The target is a homing endonuclease from Caudoviricetes.

Target sequence: MLTQAELKHILDYNPETGIFTWKNPHKQGRAKPGKPAGTIKLCGSVGSKRPYHYIHFGRKWYRSHRLAWLYMTGSWPEKEIDHINNNTLDNRFVNLREADHQQNGYNKKLQANNTSGVKGVYWDKSRCKWMARLNINGRMVNLGLFANIEDAVKKIMEEREKNHGEFCNHG

Starting minibinder sequence: MSEEIAKAIAEAILKGNPLDAYEGKDSVTVEVVNADDPKNPPKLTIPKKPKAKKTVTMPDGSEAELTSSYDKDSDTLSITVN

Predicted structure:
């Protein structure tokens, strides 16, 4: 299994841009040190394809958002990694979140009704507004109701950025 | 594929401007999401053909190559910038 040390030998990742660049590419060819690494692939069912960024090395395709998680945290994610703003090509680290274990159970049933396509942003039919909800430290926190989806997304990203800085406070 | 647009897509990748991609019947469109000119964001329409490529010279004198490939059996379009 690929380790963080092996990954950091092969690639550089900039968490502020979401970009991987080659450091020590495994195969001789188009992969050259200092050049961007990876490939955008659109695959899936017709009408539901979503683009993802992949990087090929060691005879394997890796999903770039999962590589970013390994690079930054030292461990492979145990769950799915979601893109907070629903842009699956935006691999900046602040835009990545490991799925909430408890919320995943409810979200599987509710995902048929999630018309936003943005994790944590849901249409509230009774109020005709977008609801922003976020799991913070194991609790679901209601961040408010918004007339515009963009405002709900903005609120989610602001709160994730605050919580991103608190992940290592146990001492 | 236009050299000007291919250069803009490659430059966005180097500067960390996010891209988005969406599928049409016979093509895929890639666009810069956080463009400096939001009235006219760079868009590149890539046909679903086995292979295409374009080499562009970046402002710093380096070269970038935008390539695409389409795999009919998996219905997958792949886009790479080197």
């Amino acid at each position: 299994m690929l380790t963080q040390a092996e990954l950091k030998h092969i690639l550089d990742y900039n968490p502020e841009t979401g970009i991987f660049t080659w450091k020590n590419p495994h195969k001789q060819g188009r992969a050259k040190p200092g050049k961007p690494a990876g490939t955008i692939k659109l695959c899936g069912s017709v009408g539901s394809k979503r683009p993802y960024h992949y990087i090929h090395f060691g005879r394997k395709w890796y999903r770039s958002h999962r590589l970013a998680w390994l690079y930054m945290t030292g461990s492979w994610p145990e769950k799915e990694i979601d893109h907070i703003n629903n842009n699956t090509l935006d691999n900046r680290f602040v835009n990545l979140r490991e799925a909430d274990h408890q919320q995943n159970g409810y979200n599987k049933k509710l995902q048929a009704n999630n018309t936003s396509g943005v994790k944590g942003v849901y249409w509230d039919k009774s109020r005709c507004k977008w609801m922003a909800r976020l799991n913070i430290n194991g609790r679901m926190v209601n961040l408010g109701l918004f007339a515009n989806i963009e405002d709900a997304v903005k609120k989610i990203m602001e709160e994730r950025e605050k919580n991103h800085g608190e992940f290592c406070n146990h001492g | 594929m236009s050299e000007e647009i291919a250069k803009a897509i490659a430059e966005a990748i180097l500067k960390g401007n996010p891209l988005d991609a969406y599928e049409g019947k016979d093509s895929v469109t890639v666009e810069v999401v956080n463009a400096d000119d939001p009235k006219n964001p760079p868009k590149l329409t890539i046909p679903k053909k086995p292979k295409a490529k374009k080499t562009v010279t970046m402002p710093d004198g380096s070269e970038a190559e935008l390539t695409s490939s389409y795999d009919k059996d998996s219905d997958t379009l792949s886009i790479t910038v080197n």

Every structure and binding outcome described here was computed, not measured in an experiment.

## Step 1: Leu14Ser and Glu65Asp

Binder Leu14, in the helix, rested against target Pro36, while binder Glu65, in strand 5, formed a salt bridge with target Arg30. Replacing both was predicted to be neutral, so the starting design remained the incumbent, the best design so far. Ser14 only grazed target Ile19 and Pro36, but Asp65 kept the salt bridge, suggesting that a shorter acid could serve.

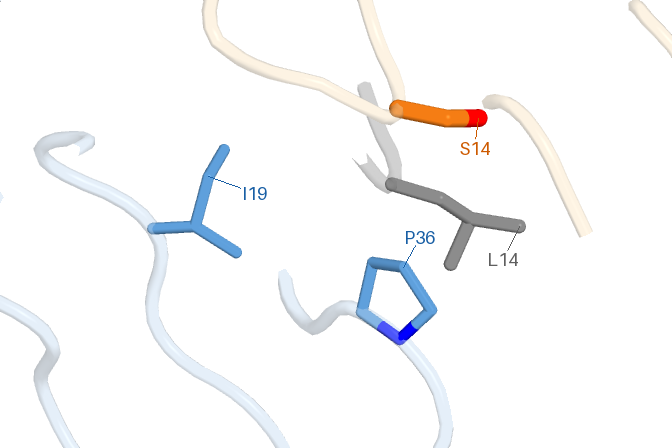
Leu14Ser beside target Ile19 and Pro36, with the old side chain gray, the new one orange and target residues blue. The close-ups each come from a single predicted structure, whose polar contacts are dashed; some don't hold up in repeat predictions, and the text doesn't count them.

## Step 2: Leu14Ile and Glu63Ser

The leucine on target Pro36 became isoleucine, and binder Glu63, in strand 5 without a stable target contact, became serine. The variant ranked far worse and was dropped. It could not be placed reliably on the target, leaving the cause unresolved.

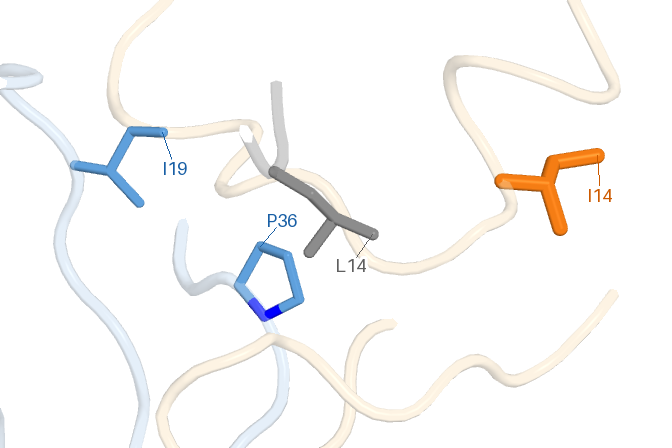
Leu14Ile laid onto the incumbent's pose, with target Ile19 and Pro36.

## Step 3: Lys15Glu and Thr76Asn

Binder Lys15, in the helix, brushed target Thr17 and Ile19, and binder Thr76, in strand 6, lay against target Cys43. With both replaced, predicted affinity decreased sharply, and the incumbent stayed. No dependable binding geometry emerged. Either the charge reversal or the loss of a strand-favoring threonine could have been responsible.

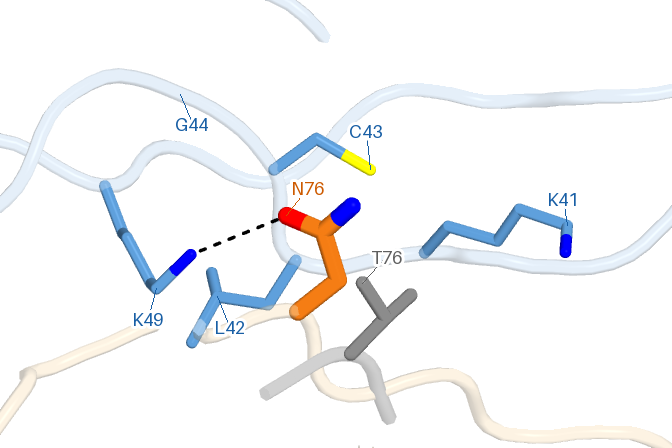
Thr76Asn with target Lys41, Leu42, Cys43, Gly44 and Lys49.

## Step 4: Tyr22Gln and Asp75Thr

Binder Tyr22, in strand 1, had no lasting target contact, whereas Asp75, in strand 6, leaned on target Lys49 and paired with its charge. The replacements were predicted to be harmless but were not kept. Thr75 hydrogen-bonded to that lysine through its backbone, and binder Leu19 gained contact with target Leu89, perhaps offsetting the lost salt bridge.

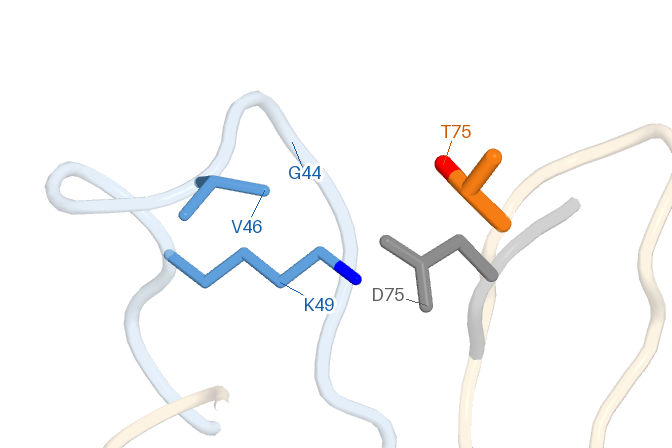
Asp75Thr with target Gly44, Val46 and Lys49.

## Step 5: Asp20His

In binder strand 1, Asp20 only skimmed target Asn87. Histidine ranked about level, leaving the incumbent in place. His20 found no steady partner. Elsewhere the binder gained contacts with target Gly47, Asn87 and Leu89 and lost some packing against Leu42, Lys49 and Pro51, changes that may have cancelled out.

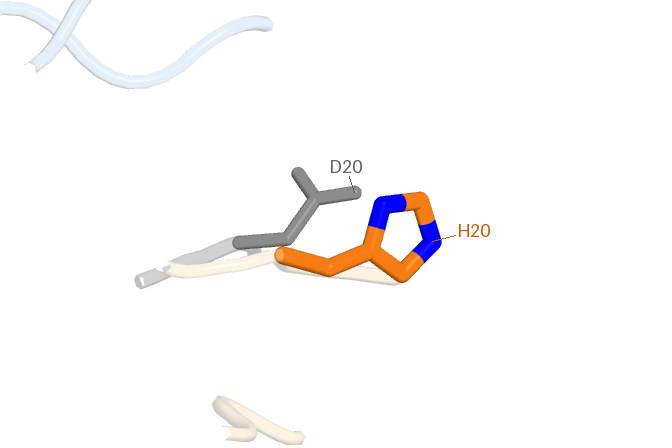
Asp20His, with the old binder laid onto the new pose and no target residue near enough to draw.

## Step 6: Leu77Met

Binder Leu77, in strand 6, was hydrogen-bonded to target Leu42, backbone to backbone. Methionine was predicted to be strongly deleterious and was not adopted. The modelled complex was too uncertain to explain why. A backbone bond needs no particular side chain, so the difficulty may have lain in how methionine fitted this version of the binder.

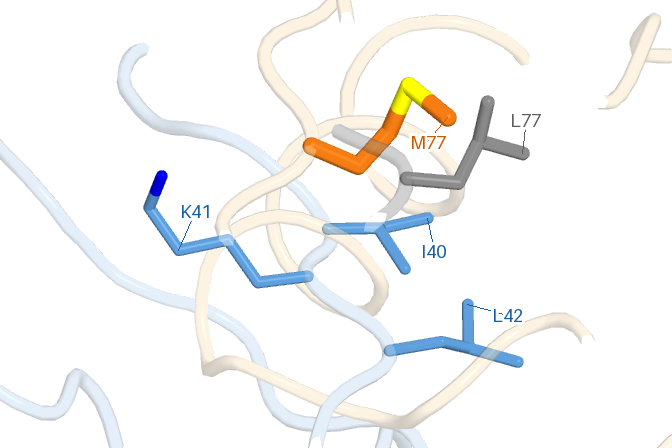
Leu77Met laid onto the incumbent's pose, with target Ile40, Lys41 and Leu42.

## Step 7: Ser78Tyr

Next along the binder strand, Ser78 hydrogen-bonded to target Lys41. The tyrosine variant ranked far lower and was discarded. It had no trustworthy placement, but a bulky ring plausibly crowded a site suited to a small hydroxyl group.

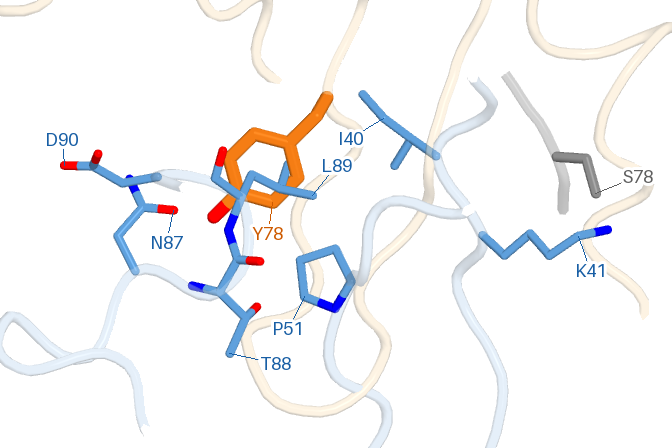
Ser78Tyr laid onto the incumbent's pose, with target residues including Lys41, Pro51 and Leu89.

## Step 8: Thr67Asp

Binder Thr67, in strand 5, made glancing contact with target Arg30. Predicted affinity decreased greatly with aspartate, and the incumbent stood. The binder's position became uncertain. Although an acid near arginine looks attractive, aspartate suits strands poorly, which may have mattered more.

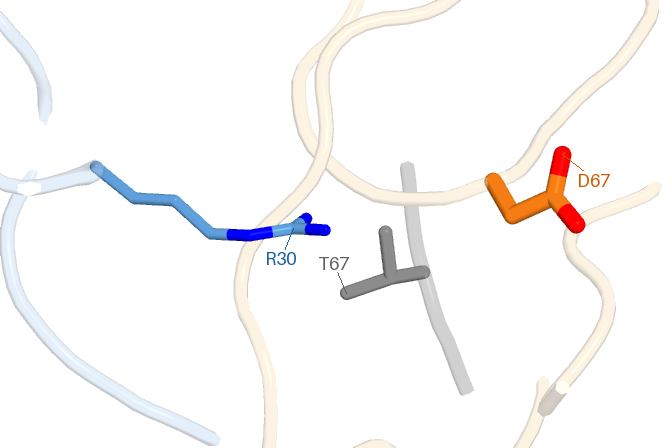
Thr67Asp laid onto the incumbent's pose, with target Arg30.

## Step 9: Val28Ile and Glu63Tyr

Binder Val28, in strand 2, sat against target Leu42, while binder Glu63 had no regular target partner. The ranking hardly moved, and neither replacement was retained. Ile28 lay against target Lys49 instead, possibly trading one packing contact for a comparable one, and Tyr63 remained unengaged.

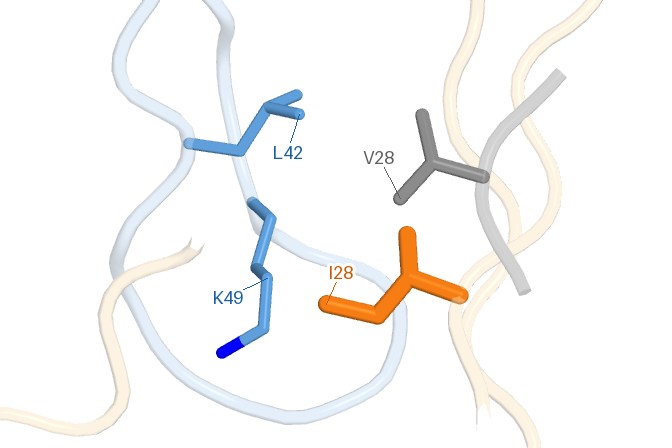
Val28Ile with target Leu42 and Lys49.

## Step 10: Glu31Ile and Asn82His

Binder Glu31, in strand 2, lacked a stable target contact, and Asn82, ending strand 6, rested on target Arg30. This pair ranked better and became the incumbent. His82 still lay against the arginine, Ile31 had no steady partner, and the binder shifted on the target. A histidine ring can stack on arginine, but neither replacement was tested alone, so neither could take the credit.

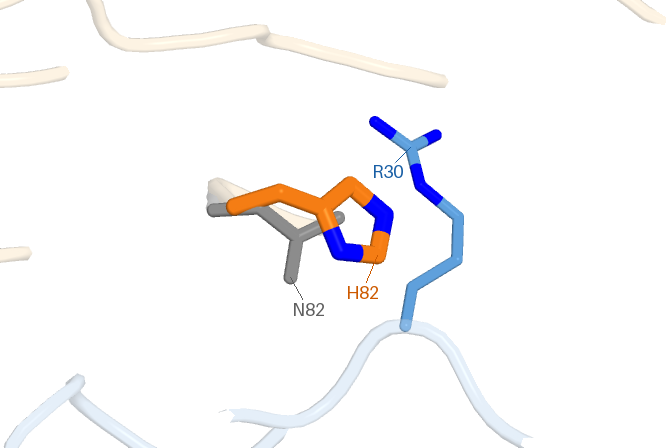
Asn82His beside target Arg30, with the old binder laid onto the new pose.

## Step 11: Asp20His and Ser27Gly

Binder Asp20 now lightly touched target Pro51 and Leu89, while Ser27, in a binder loop, made no persistent contact. Predicted affinity increased, and both replacements were carried forward. The binder shifted again, with His20 against target Trp123 and binder Glu23 reaching target Leu42; Gly27 stayed unengaged.

Ring packing may have helped. However, Asp20His alone had been neutral in step 5, so any benefit from it probably depended on the glycine or the step 10 replacements.

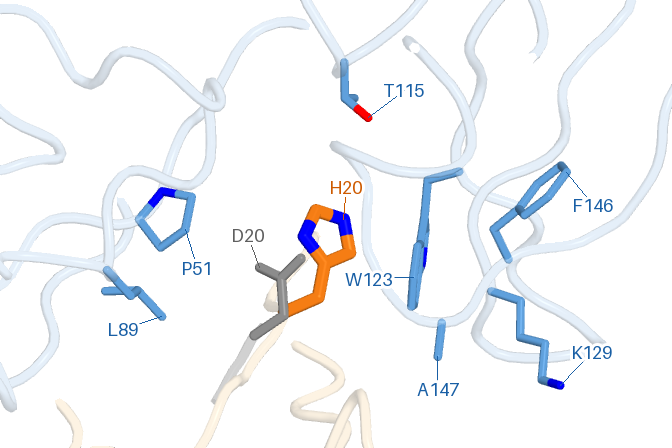
Asp20His with target residues including Pro51, Leu89, Thr115 and Trp123.

## Step 12: Leu19Gly and Glu23Ser

In binder strand 1, the Leu19 backbone hydrogen-bonded to target Asn87, and Glu23 lay against target Leu42 and Lys49, forming a salt bridge with the latter. The double replacement was predicted to be very harmful and was dropped. No reliable complex was obtained. Losing the charge pair, loosening the strand with glycine, or both could account for this.

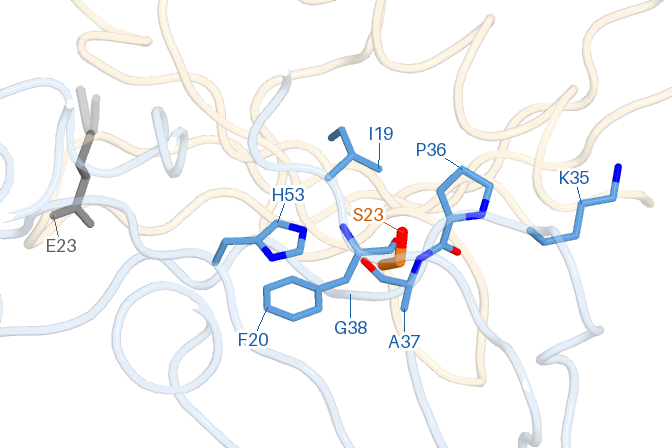
Glu23Ser laid onto the incumbent's pose, with target residues including Ile19, Phe20, Pro36 and His53.

## Step 13: Val28Met and Ser78Trp

Binder Val28 touched target Leu42, and binder Ser78 held its hydrogen bond to target Lys41. Enlarging both gave a design that ranked far worse and was set aside. Its placement was unresolved. The result echoed Ser78Tyr and suggested little room for a ring there, although Met28 could have contributed.

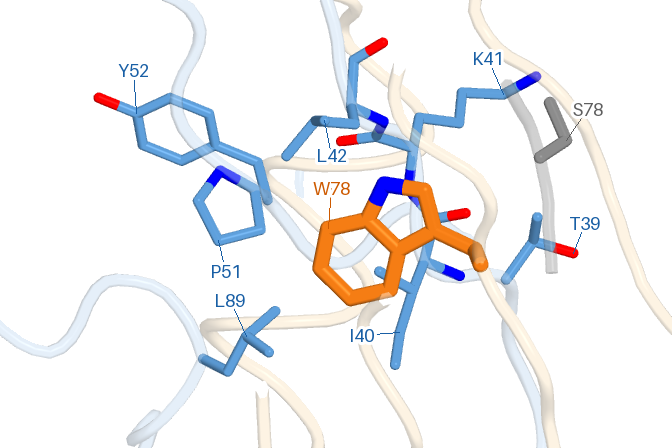
Ser78Trp laid onto the incumbent's pose, with target residues including Lys41, Pro51, Tyr52 and Leu89.

## Step 14: Asn17Lys

Asn17, in a binder loop, had no consistent contact with the target. Lysine was predicted to be neutral, so the incumbent was unchanged. It found no partner either, which probably explained why the added charge mattered little.

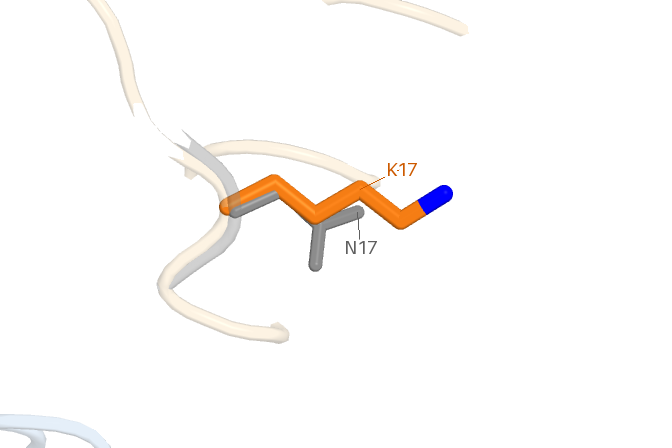
Asn17Lys, with no target residue near enough to draw.

## Step 15: Gly16Pro

In the same binder loop, Gly16 grazed target Thr17 and Ile19. Proline ranked lower and was not kept. Pro16 settled against target Thr17, while binder Asn17 gained a hydrogen bond to target Asn87 and contact with target Asp90. These additions did not explain the decline; proline may have restricted a loop that needed glycine's freedom.

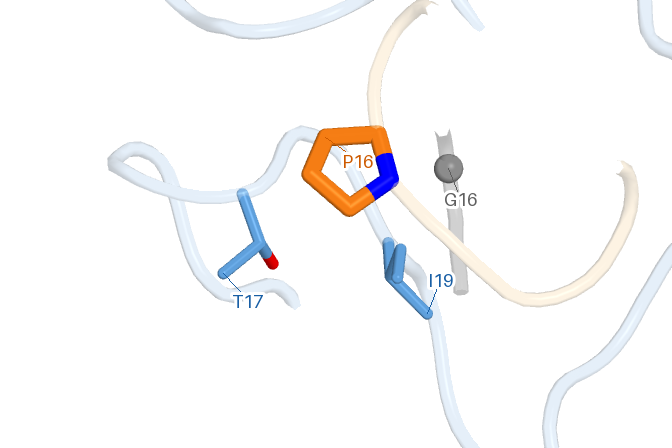
Gly16Pro beside target Thr17 and Ile19, with the old binder laid onto the new pose.

## Step 16: Leu77Met

Binder Leu77 still shared a backbone hydrogen bond with target Leu42. On this incumbent, methionine was predicted to be beneficial and was carried forward. The backbone bond persisted, binder Tyr22 came to rest on target Trp123, and binder Glu23 lost its contact with target Leu42.

The same replacement had ranked far worse in step 6. The changes adopted since then, with their shifts in pose, presumably let the flexible side chain fit differently.

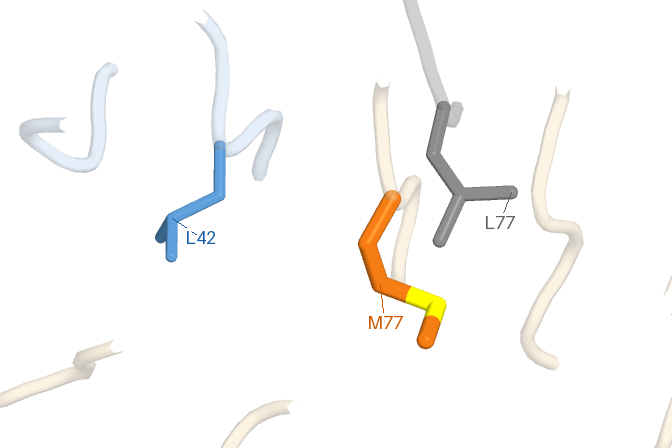
Leu77Met with target Leu42.

## Step 17: Leu14Ala and Leu19Met

Binder Leu14 lay on target Pro36, and the backbone of binder Leu19 bonded to target Asn87. Predicted affinity decreased with these replacements, and the incumbent stayed. Met19 preserved the hydrogen bond, but Ala14 only brushed target Ile19 and Pro36. Lost helix packing was a possible cause, though the starting design had tolerated serine there alongside Glu65Asp.

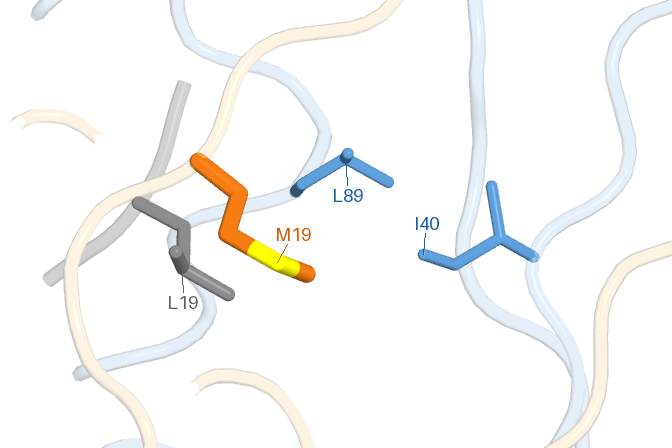
Leu19Met with target Ile40 and Leu89.

## Step 18: Leu19Met

Binder Leu19, with its backbone bond to target Asn87, was now replaced alone. The variant ranked about the same and was not adopted. Met19 kept the bond and added contact with target Ile40. This pointed to Leu14Ala, alone or in combination with Met19, as the liability in step 17.

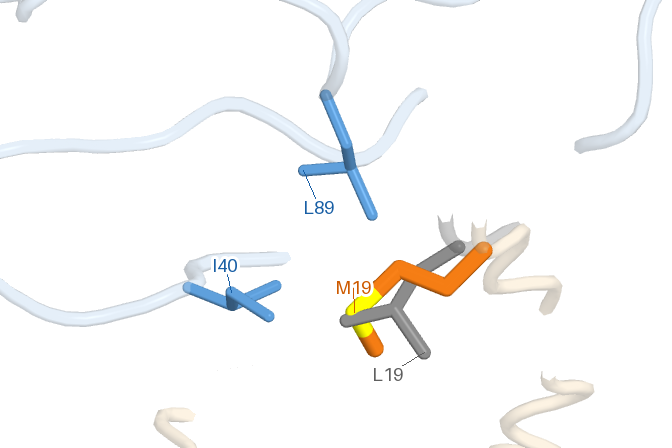
Leu19Met beside target Ile40 and Leu89, with the old binder laid onto the new pose.

## What the predictions favored

The best design came from step 16 and ranked far better than the start. It carried Asp20His, Ser27Gly, Glu31Ile, Leu77Met and Asn82His.

Final sequence: MSEEIAKAIAEAILKGNPLHAYEGKDGVTVIVVNADDPKNPPKLTIPKKPKAKKTVTMPDGSEAELTSSYDKDSDTMSITVH

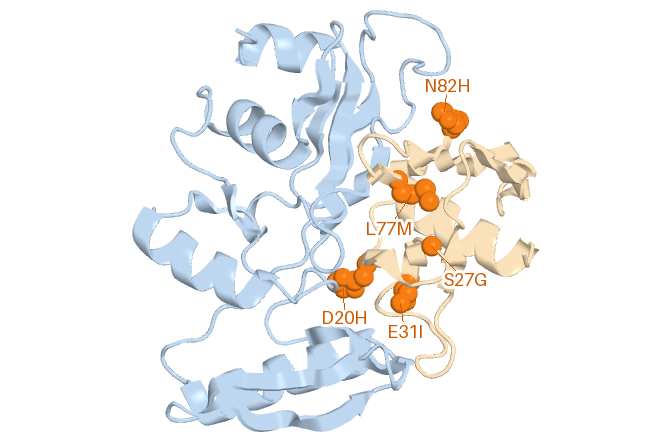
The final complex, with the target pale blue, the binder pale orange and side chains that differ from the start as orange spheres.

The predictions favored a binder whose strand 6 paired with the target's backbone, joining binder Met77 to target Leu42 and binder Ile79 to target Ile40. Small hydroxyl-bearing side chains lined this strand, with binder Thr76, Ser78 and Thr80 meeting target Cys43, Lys41 and Thr39, respectively. Methionine was preferred at binder position 77 only after other replacements were in place.

Binder acids met the flanking positive charges: Glu23 and Asp75 paired with target Lys49, and Glu65 with target Arg30, to which binder His82 also hydrogen-bonded. The acid at position 75 appeared dispensable in the starting design. Nonpolar binder residues Ile13, Leu14, Ala21, Val28 and Val33 covered target Ile40, Pro36, Pro51, Leu42 and Ile149, respectively. In binder strand 1, Leu19 bonded through its backbone to target Asn87, while the ring-bearing His20 and Tyr22 finished against target Ser116 and Trp123.

The predictions disfavored a large aromatic residue at binder position 78, aspartate at 67 and proline at 16. Less certainly, because they came in pairs, they also argued against Leu14Ile with Glu63Ser, Lys15Glu with Thr76Asn, Leu19Gly with Glu23Ser, and Leu14Ala with Leu19Met.